# Substitutions in a minibinder for a sunflower protein

The target was the transposase (putative) gypsy type domain-containing protein from Helianthus annuus.

Target sequence: MGFLLEWGAQFPTPNSTALDAPPGYIVLYAAFFRDGNFRLPMMKFTAEVLTNYGLHISQINALGLPRLTHFEFICKANRLEPTFEMFNVFYFVSYTSGFYSFNSRTSGVNPCSSNPPKSLHDWKQKFFYIRRGVIPVDMHYRAESEGVPKVNVSIDFVE

Starting binder: PPHFDILEYARQALRKLEKKFARRRRRRRRKGVSPEEDEKEARKDEKLLRKARRVLRRIERRSAEAQ

A model of the two together, with the target as the first chain:
Amino acid sequence: MGFLLEWGAQFPTPNSTALDAPPGYIVLYAAFFRDGNFRLPMMKFTAEVLTNYGLHISQINALGLPRLTHFEFICKANRLEPTFEMFNVFYFVSYTSGFYSFNSRTSGVNPCSSNPPKSLHDWKQKFFYIRRGVIPVDMHYRAESEGVPKVNVSIDFVE
Amino acid sequence: PPHFDILEYARQALRKLEKKFARRRRRRRRKGVSPEEDEKEARKDEKLLRKARRVLRRIERRSAEAQ
């Protein structure tokens, strides 16, 4: 979290939802960093995939995000530059309960597959606001018109 | 980190996709889905398979060049 304060992150006030980001701010979920291996600045492959699907990072299910970052890692470990075309052959985007995730088109081996920790069930309540500029300019925030869940921030998360 | 062979994964995934789409088409025909709906779904499946085959060929070429 320390480096996020350098990027201008703000904790929401009590009773805030993801839709209450101040003008010029977007929402990011803590689980993206803790469990999704997401980093700032956004990796090129992540931005490419989201842009091609027409999605903003705040719309992504934290439980699905590891598939994207793991695919990138596997490609690079095999000395291949990951591309959206490669990813889209193996995965498709699906919508469930207010968020988008990436599902395999086939039943296959998932080297990192395991039941998520129970704490991920509260991930939608642990978010902060951050300046829009930390995300690529061609990725537009879709707060109100895109069905962003109206879930209050956890009191324990904001102190 | 565990080693993961992207080429072997891609080959296996393509094979599974082909079997999955063939099974889905047989199921549609058993259920009596209209010929028009069956052809529409079959065209979507074949489009994805052509893309998958192109991707696999690209991975094969890049893997051969890296050796």

Every structure and outcome here was predicted by computation rather than measured.

## 1. L48A and R62E

With L48A and R62E, both in binder helix 2, the predicted effect was strongly negative. L48 had rested against target R105, and R62 against target L80. The new design could not be placed reliably, leaving unclear whether the shortened side chain or the reversed charge mattered more.

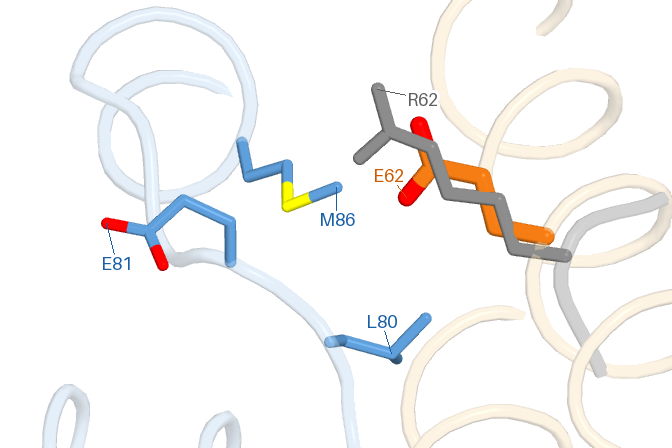
R62E is shown near target L80, E81 and M86, with the old side chain gray, the new one orange and target residues blue. The close-ups each come from a single predicted structure, whose polar contacts are dashed; the description keeps to bonds found in a majority of the models.

## 2. L17S and R54Y

The design with L17S in helix 1 and R54Y in helix 2 greatly underperformed the starting baseline in silico. L17 had met target T106, while R54 only grazed target E85. Losing a nonpolar contact or a positive charge may have hurt, but no dependable pose emerged to show this.

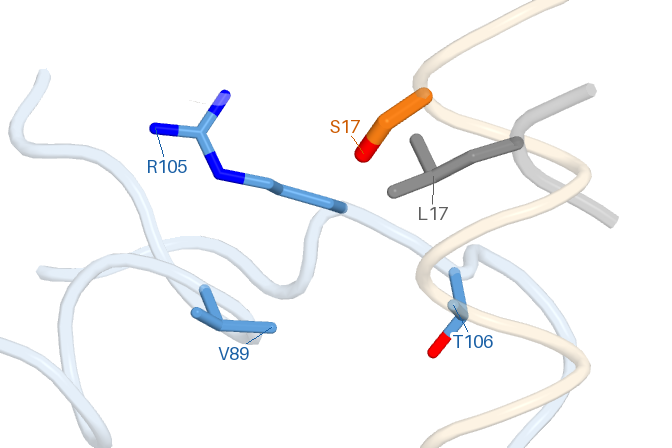
L17S is shown beside target V89, R105 and T106.

## 3. D5H and A13L

D5H and A13L, both in helix 1, had a positive predicted effect and gave a new baseline. Alanine had reached only target F90, whereas leucine also met V89 and V109. Binder position 5 brushed target N78 before and after. Fuller coverage of a hydrophobic patch is a plausible explanation, although neither substitution was tested alone.

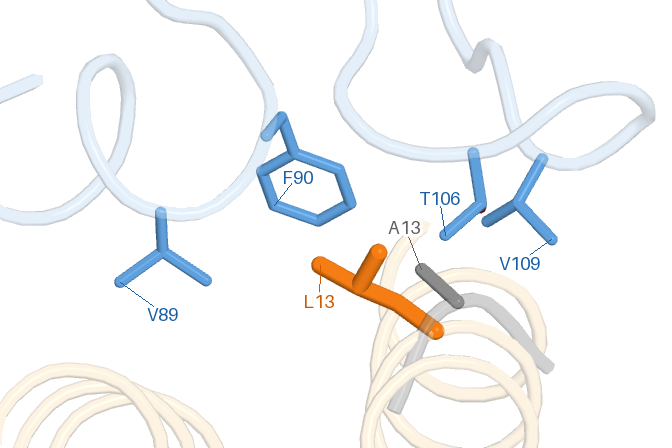
A13L appears with target V89, F90, T106 and V109.

## 4. F4L and L13A

Combining F4L, in the N-terminal loop, with the reversion L13A underperformed the baseline in silico. F4 had leaned on target I74, but L4 found no lasting partner. A13 kept target F90 and lost V89 and V109. Both substitutions removed nonpolar contact, so either could have contributed.

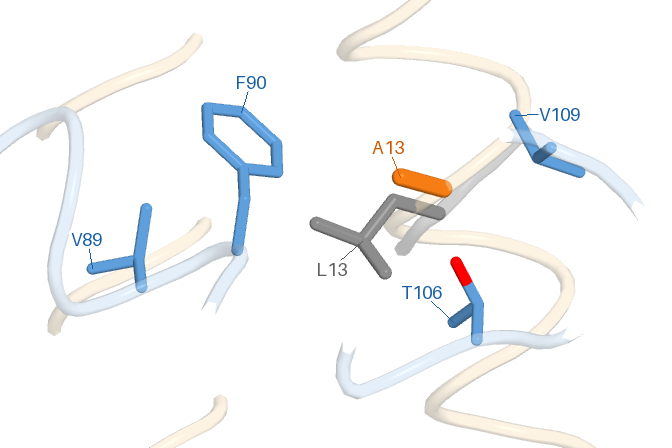
L13A appears with target V89, F90, T106 and V109.

## 5. F4G and Y9Q

For F4G with Y9Q in helix 1, the predicted effect was positive, and both were carried forward. Glycine gave up target I74. Glutamine lost tyrosine's contact with target F90 but stayed against the target loop at V109, N110 and P111, adding a hydrogen bond to the N110 backbone. An amide may suit this loop better than a ring, though glycine's flexibility could also have helped.

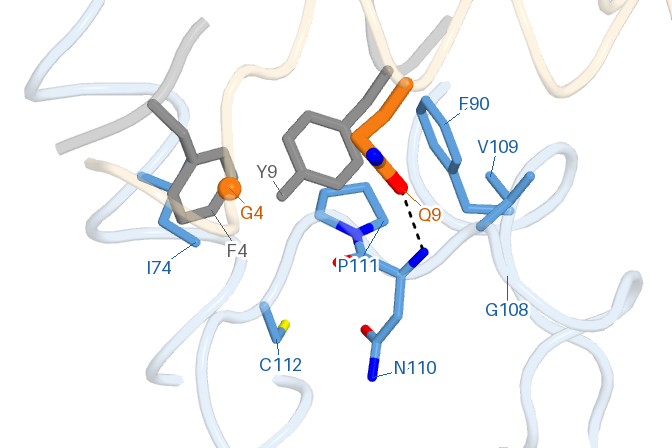
Y9Q and F4G are shown with target I74, F90 and G108 through C112.

## 6. G4N and L13A

G4N with L13A underperformed in silico by a wide margin. Binder position 4 hardly engaged the target in either form, while alanine again surrendered target V89 and V109. Binder Q9 and L48 also lost contacts, suggesting a disturbance beyond the substituted sites.

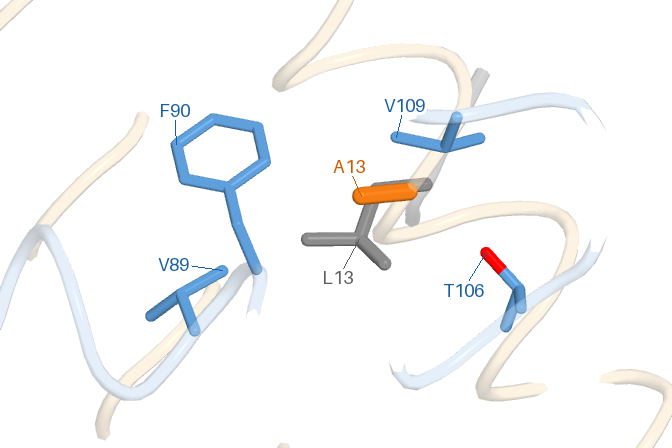
L13A is drawn against target V89, F90, T106 and V109.

## 7. I6F and K51A

I6F in helix 1 and K51A in helix 2 outperformed the baseline in silico, and this design replaced it. Isoleucine had touched target I74, N78, L80 and F90. Phenylalanine kept these and added F71, C75, M86 and P111, apparently filling a largely hydrophobic pocket.

Meanwhile, A51 settled against target E85, which lysine had only skimmed, and binder H5 gained hydrogen bonds to target S113 and the N110 backbone. The gain therefore cannot be assigned to the ring alone.

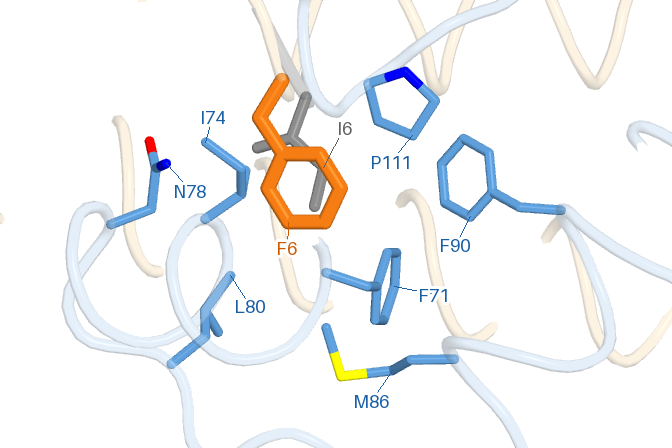
I6F is shown among target F71, I74, N78, L80, M86, F90 and P111.

## 8. R62Q and A66P

R62Q and A66P, late in helix 2, had a neutral predicted effect, so the baseline stood. Glutamine lost arginine's hydrogen bond to the target R79 backbone but still lay against R79 and L80, suggesting that the bond was dispensable. Binder position 66 remained peripheral, and proline was perhaps tolerated because the helix was ending.

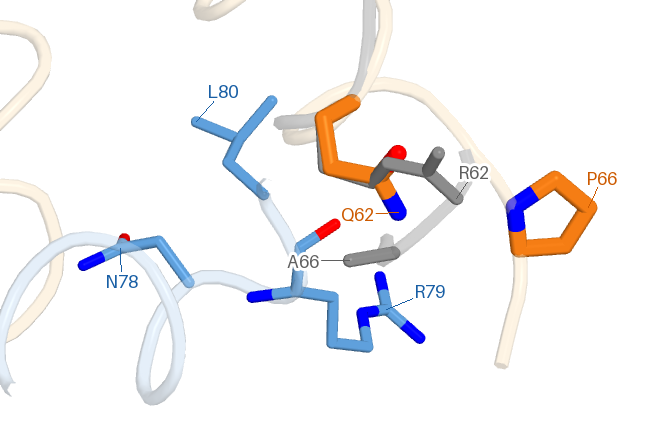
R62Q and A66P appear beside target N78, R79 and L80.

## 9. F6L and L13I

The design with F6L and L13I roughly matched the baseline in silico and was not kept. L6 retained target I74, N78, F90 and P111 but lost the rest of the pocket. I13 added target T106 and V109 to V89 and F90. Both sites seemed to tolerate another sizeable hydrophobic residue.

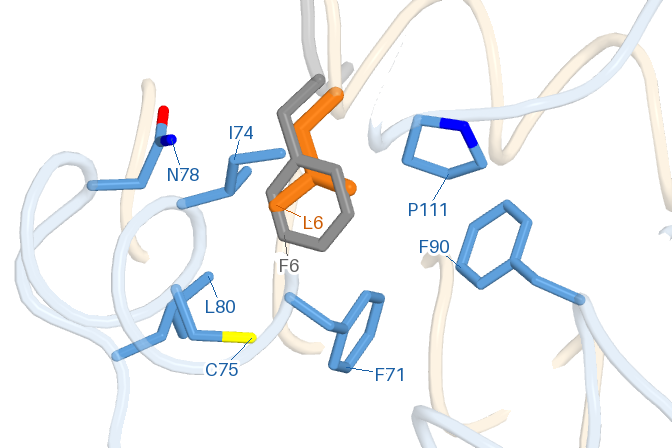
F6L is shown with target residues including F71, I74, F90 and P111.

## 10. F6L and A66Q

Pairing F6L with A66Q made little predicted difference and left the baseline in place. Leucine again covered less of the pocket, while Q66 formed a hydrogen bond to the target N78 backbone that alanine's side chain could not. Either leucine sufficed or the new bond offset a loss.

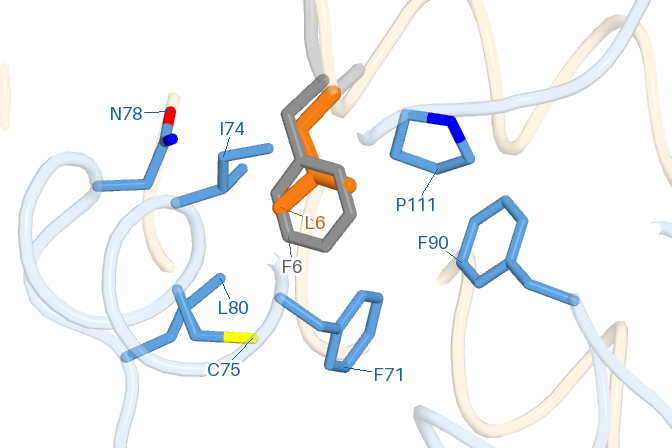
F6L appears with target residues including C75, N78 and L80.

## 11. F6L and L13Y

The predicted effect of F6L with L13Y was negative. Tyrosine reached further than L13 had and hydrogen-bonded to the backbone of target V89 and F90, yet L6 now held only target N78 and P111. Since F6L had been tolerated with other partners, the bulky tyrosine may have shifted helix 1 away from the pocket.

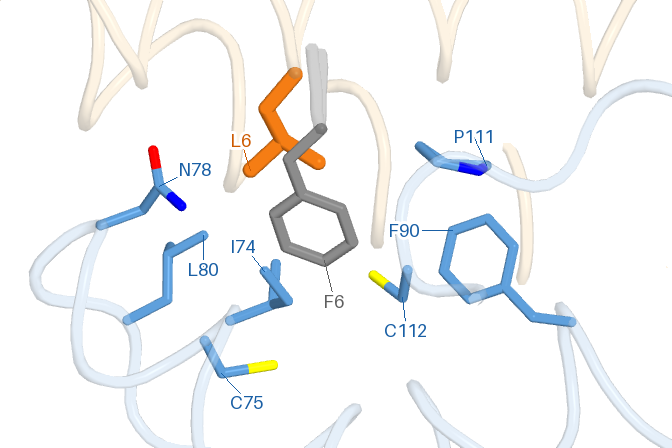
F6L is drawn near target residues including I74, N78, F90 and P111.

## 12. L13Y and A51P

L13Y with A51P underperformed in silico. Tyrosine bonded to the backbone of target F90 and R105 but left V89, and binder H5 lost its bond to target N110. P51 still touched target E85, although proline can distort a helix. As before, tyrosine's added hydrogen bonds did not yield a better design.

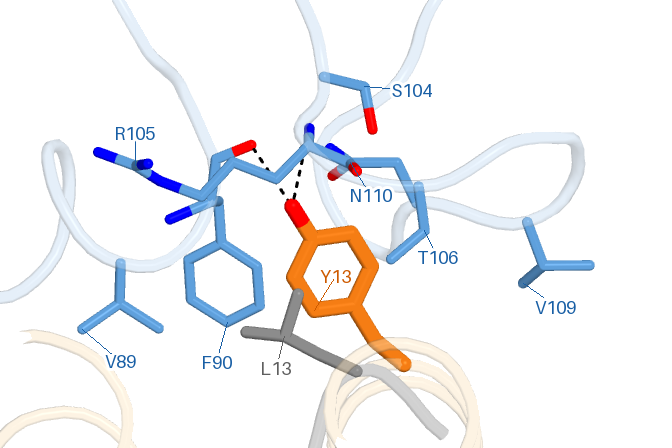
L13Y is shown with target residues including V89, F90, R105 and N110.

## 13. F6T and A51I

F6T and A51I together had a strongly negative predicted effect. F6 had occupied the target pocket and A51 had met target E85, but the new complex was too uncertain to interpret. Small, polar threonine would plausibly fill that pocket poorly, though crowding by isoleucine cannot be excluded.

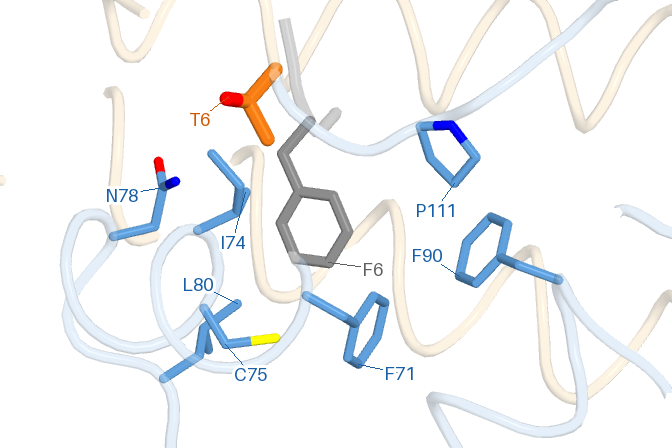
F6T appears among target residues including F71, I74, L80 and F90.

## 14. R54H and R62L

With R54H and R62L, the design underperformed in silico. Histidine lost the salt bridge between binder R54 and target E85. Leucine kept target L80 but let go of R79 entirely, unlike the glutamine in design 8. Long polar side chains may suit these charged target residues better.

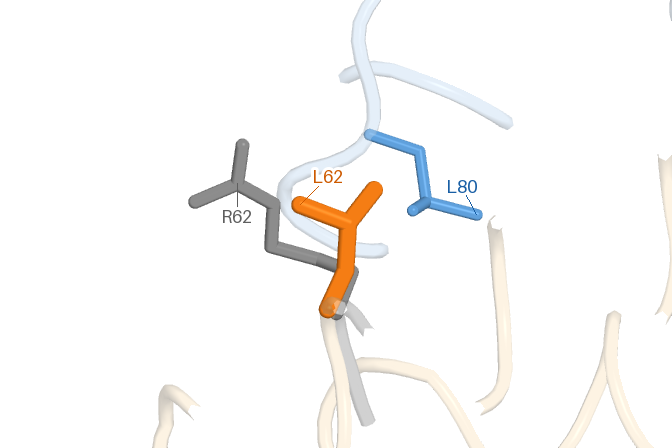
R62L is shown beside target L80, with the old binder laid onto the new pose.

## 15. Q12L and A52I

Q12L in helix 1 and A52I in helix 2 performed about level with the baseline in silico and were not adopted. Binder position 12 still met target V109, and position 52 still met target V89. The more hydrophobic side chains found no new partners, which may explain the lack of gain.

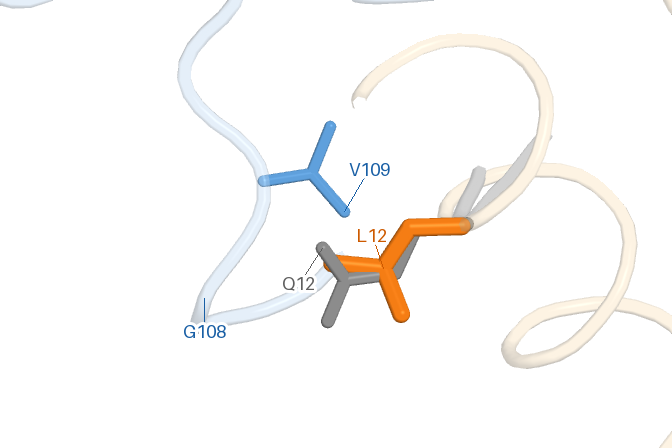
Q12L is drawn next to target G108 and V109.

## 16. Q9L and L13A

For Q9L with L13A, the predicted effect was negative. L9 kept only target V109, as its side chain could not reproduce glutamine's hydrogen bond to the target N110 backbone. A13 lost target V89, and the hydrogen bonds from binder H5 disappeared. Helix 1 seemed less well seated on both polar and nonpolar surfaces.

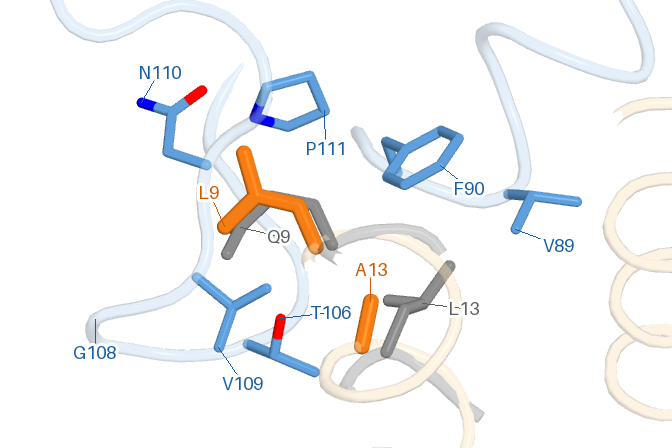
Q9L and L13A appear with target V89, F90, T106 and G108 through P111.

## 17. K16F and L48Y

K16F in helix 1 with L48Y in helix 2 underperformed in silico. Phenylalanine stayed on target T106 but lost lysine's hydrogen bond to the target S107 backbone. Tyrosine kept target V89 and R105 and added hydrogen bonds to both, while binder H5 lost target N110 and P111. Losses along the target loop may have outweighed those gains.

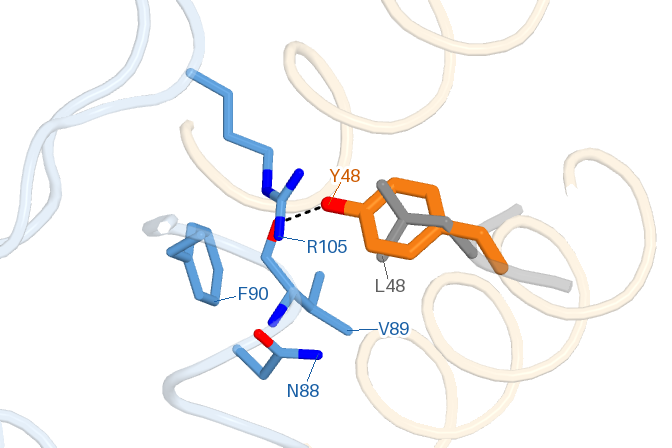
L48Y is shown with target N88, V89, F90 and R105.

## What the predictions favor

Design 7 was the best overall, carrying F4G, D5H, I6F, Y9Q, A13L and K51A. It far outperformed the starting binder in silico, with a confidently predicted interface.

Final binder: PPHGHFLEQARQLLRKLEKKFARRRRRRRRKGVSPEEDEKEARKDEKLLRAARRVLRRIERRSAEAQ

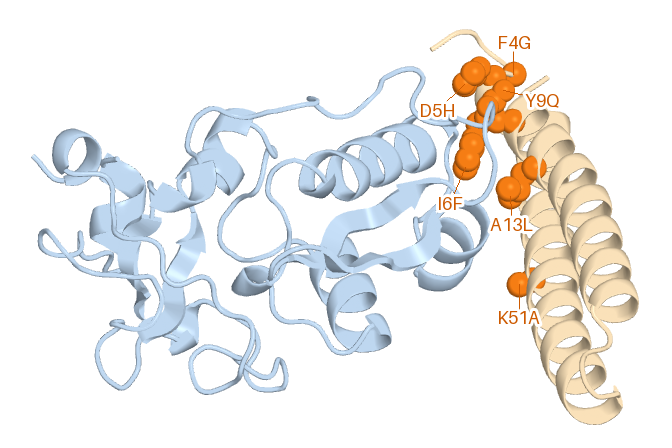
The final complex is shown with the target pale blue, the binder pale orange and side chains that differ from the start as orange spheres.

The predictions favor a large hydrophobic residue at binder position 6, in the pocket around target I74, F90 and P111, and an aliphatic one at position 13, over target V89 and F90. F6 and L13 filled these roles, with L6 and I13 tolerated together.

Along the target loop from R105 to S113, they favor hydrogen-bonding side chains such as binder H5, Q9 and K16. On helix 2, they favor keeping L48 against target V89 and R105, a positive charge at position 54 opposite target E85, and a long polar residue at position 62 beside target R79 and L80.

Although every substitution was judged in a pair, the predictions repeatedly disfavor alanine or tyrosine at binder position 13. More tentatively, they argue against threonine at position 6, shrinking L17 or L48, and a negative charge at position 62.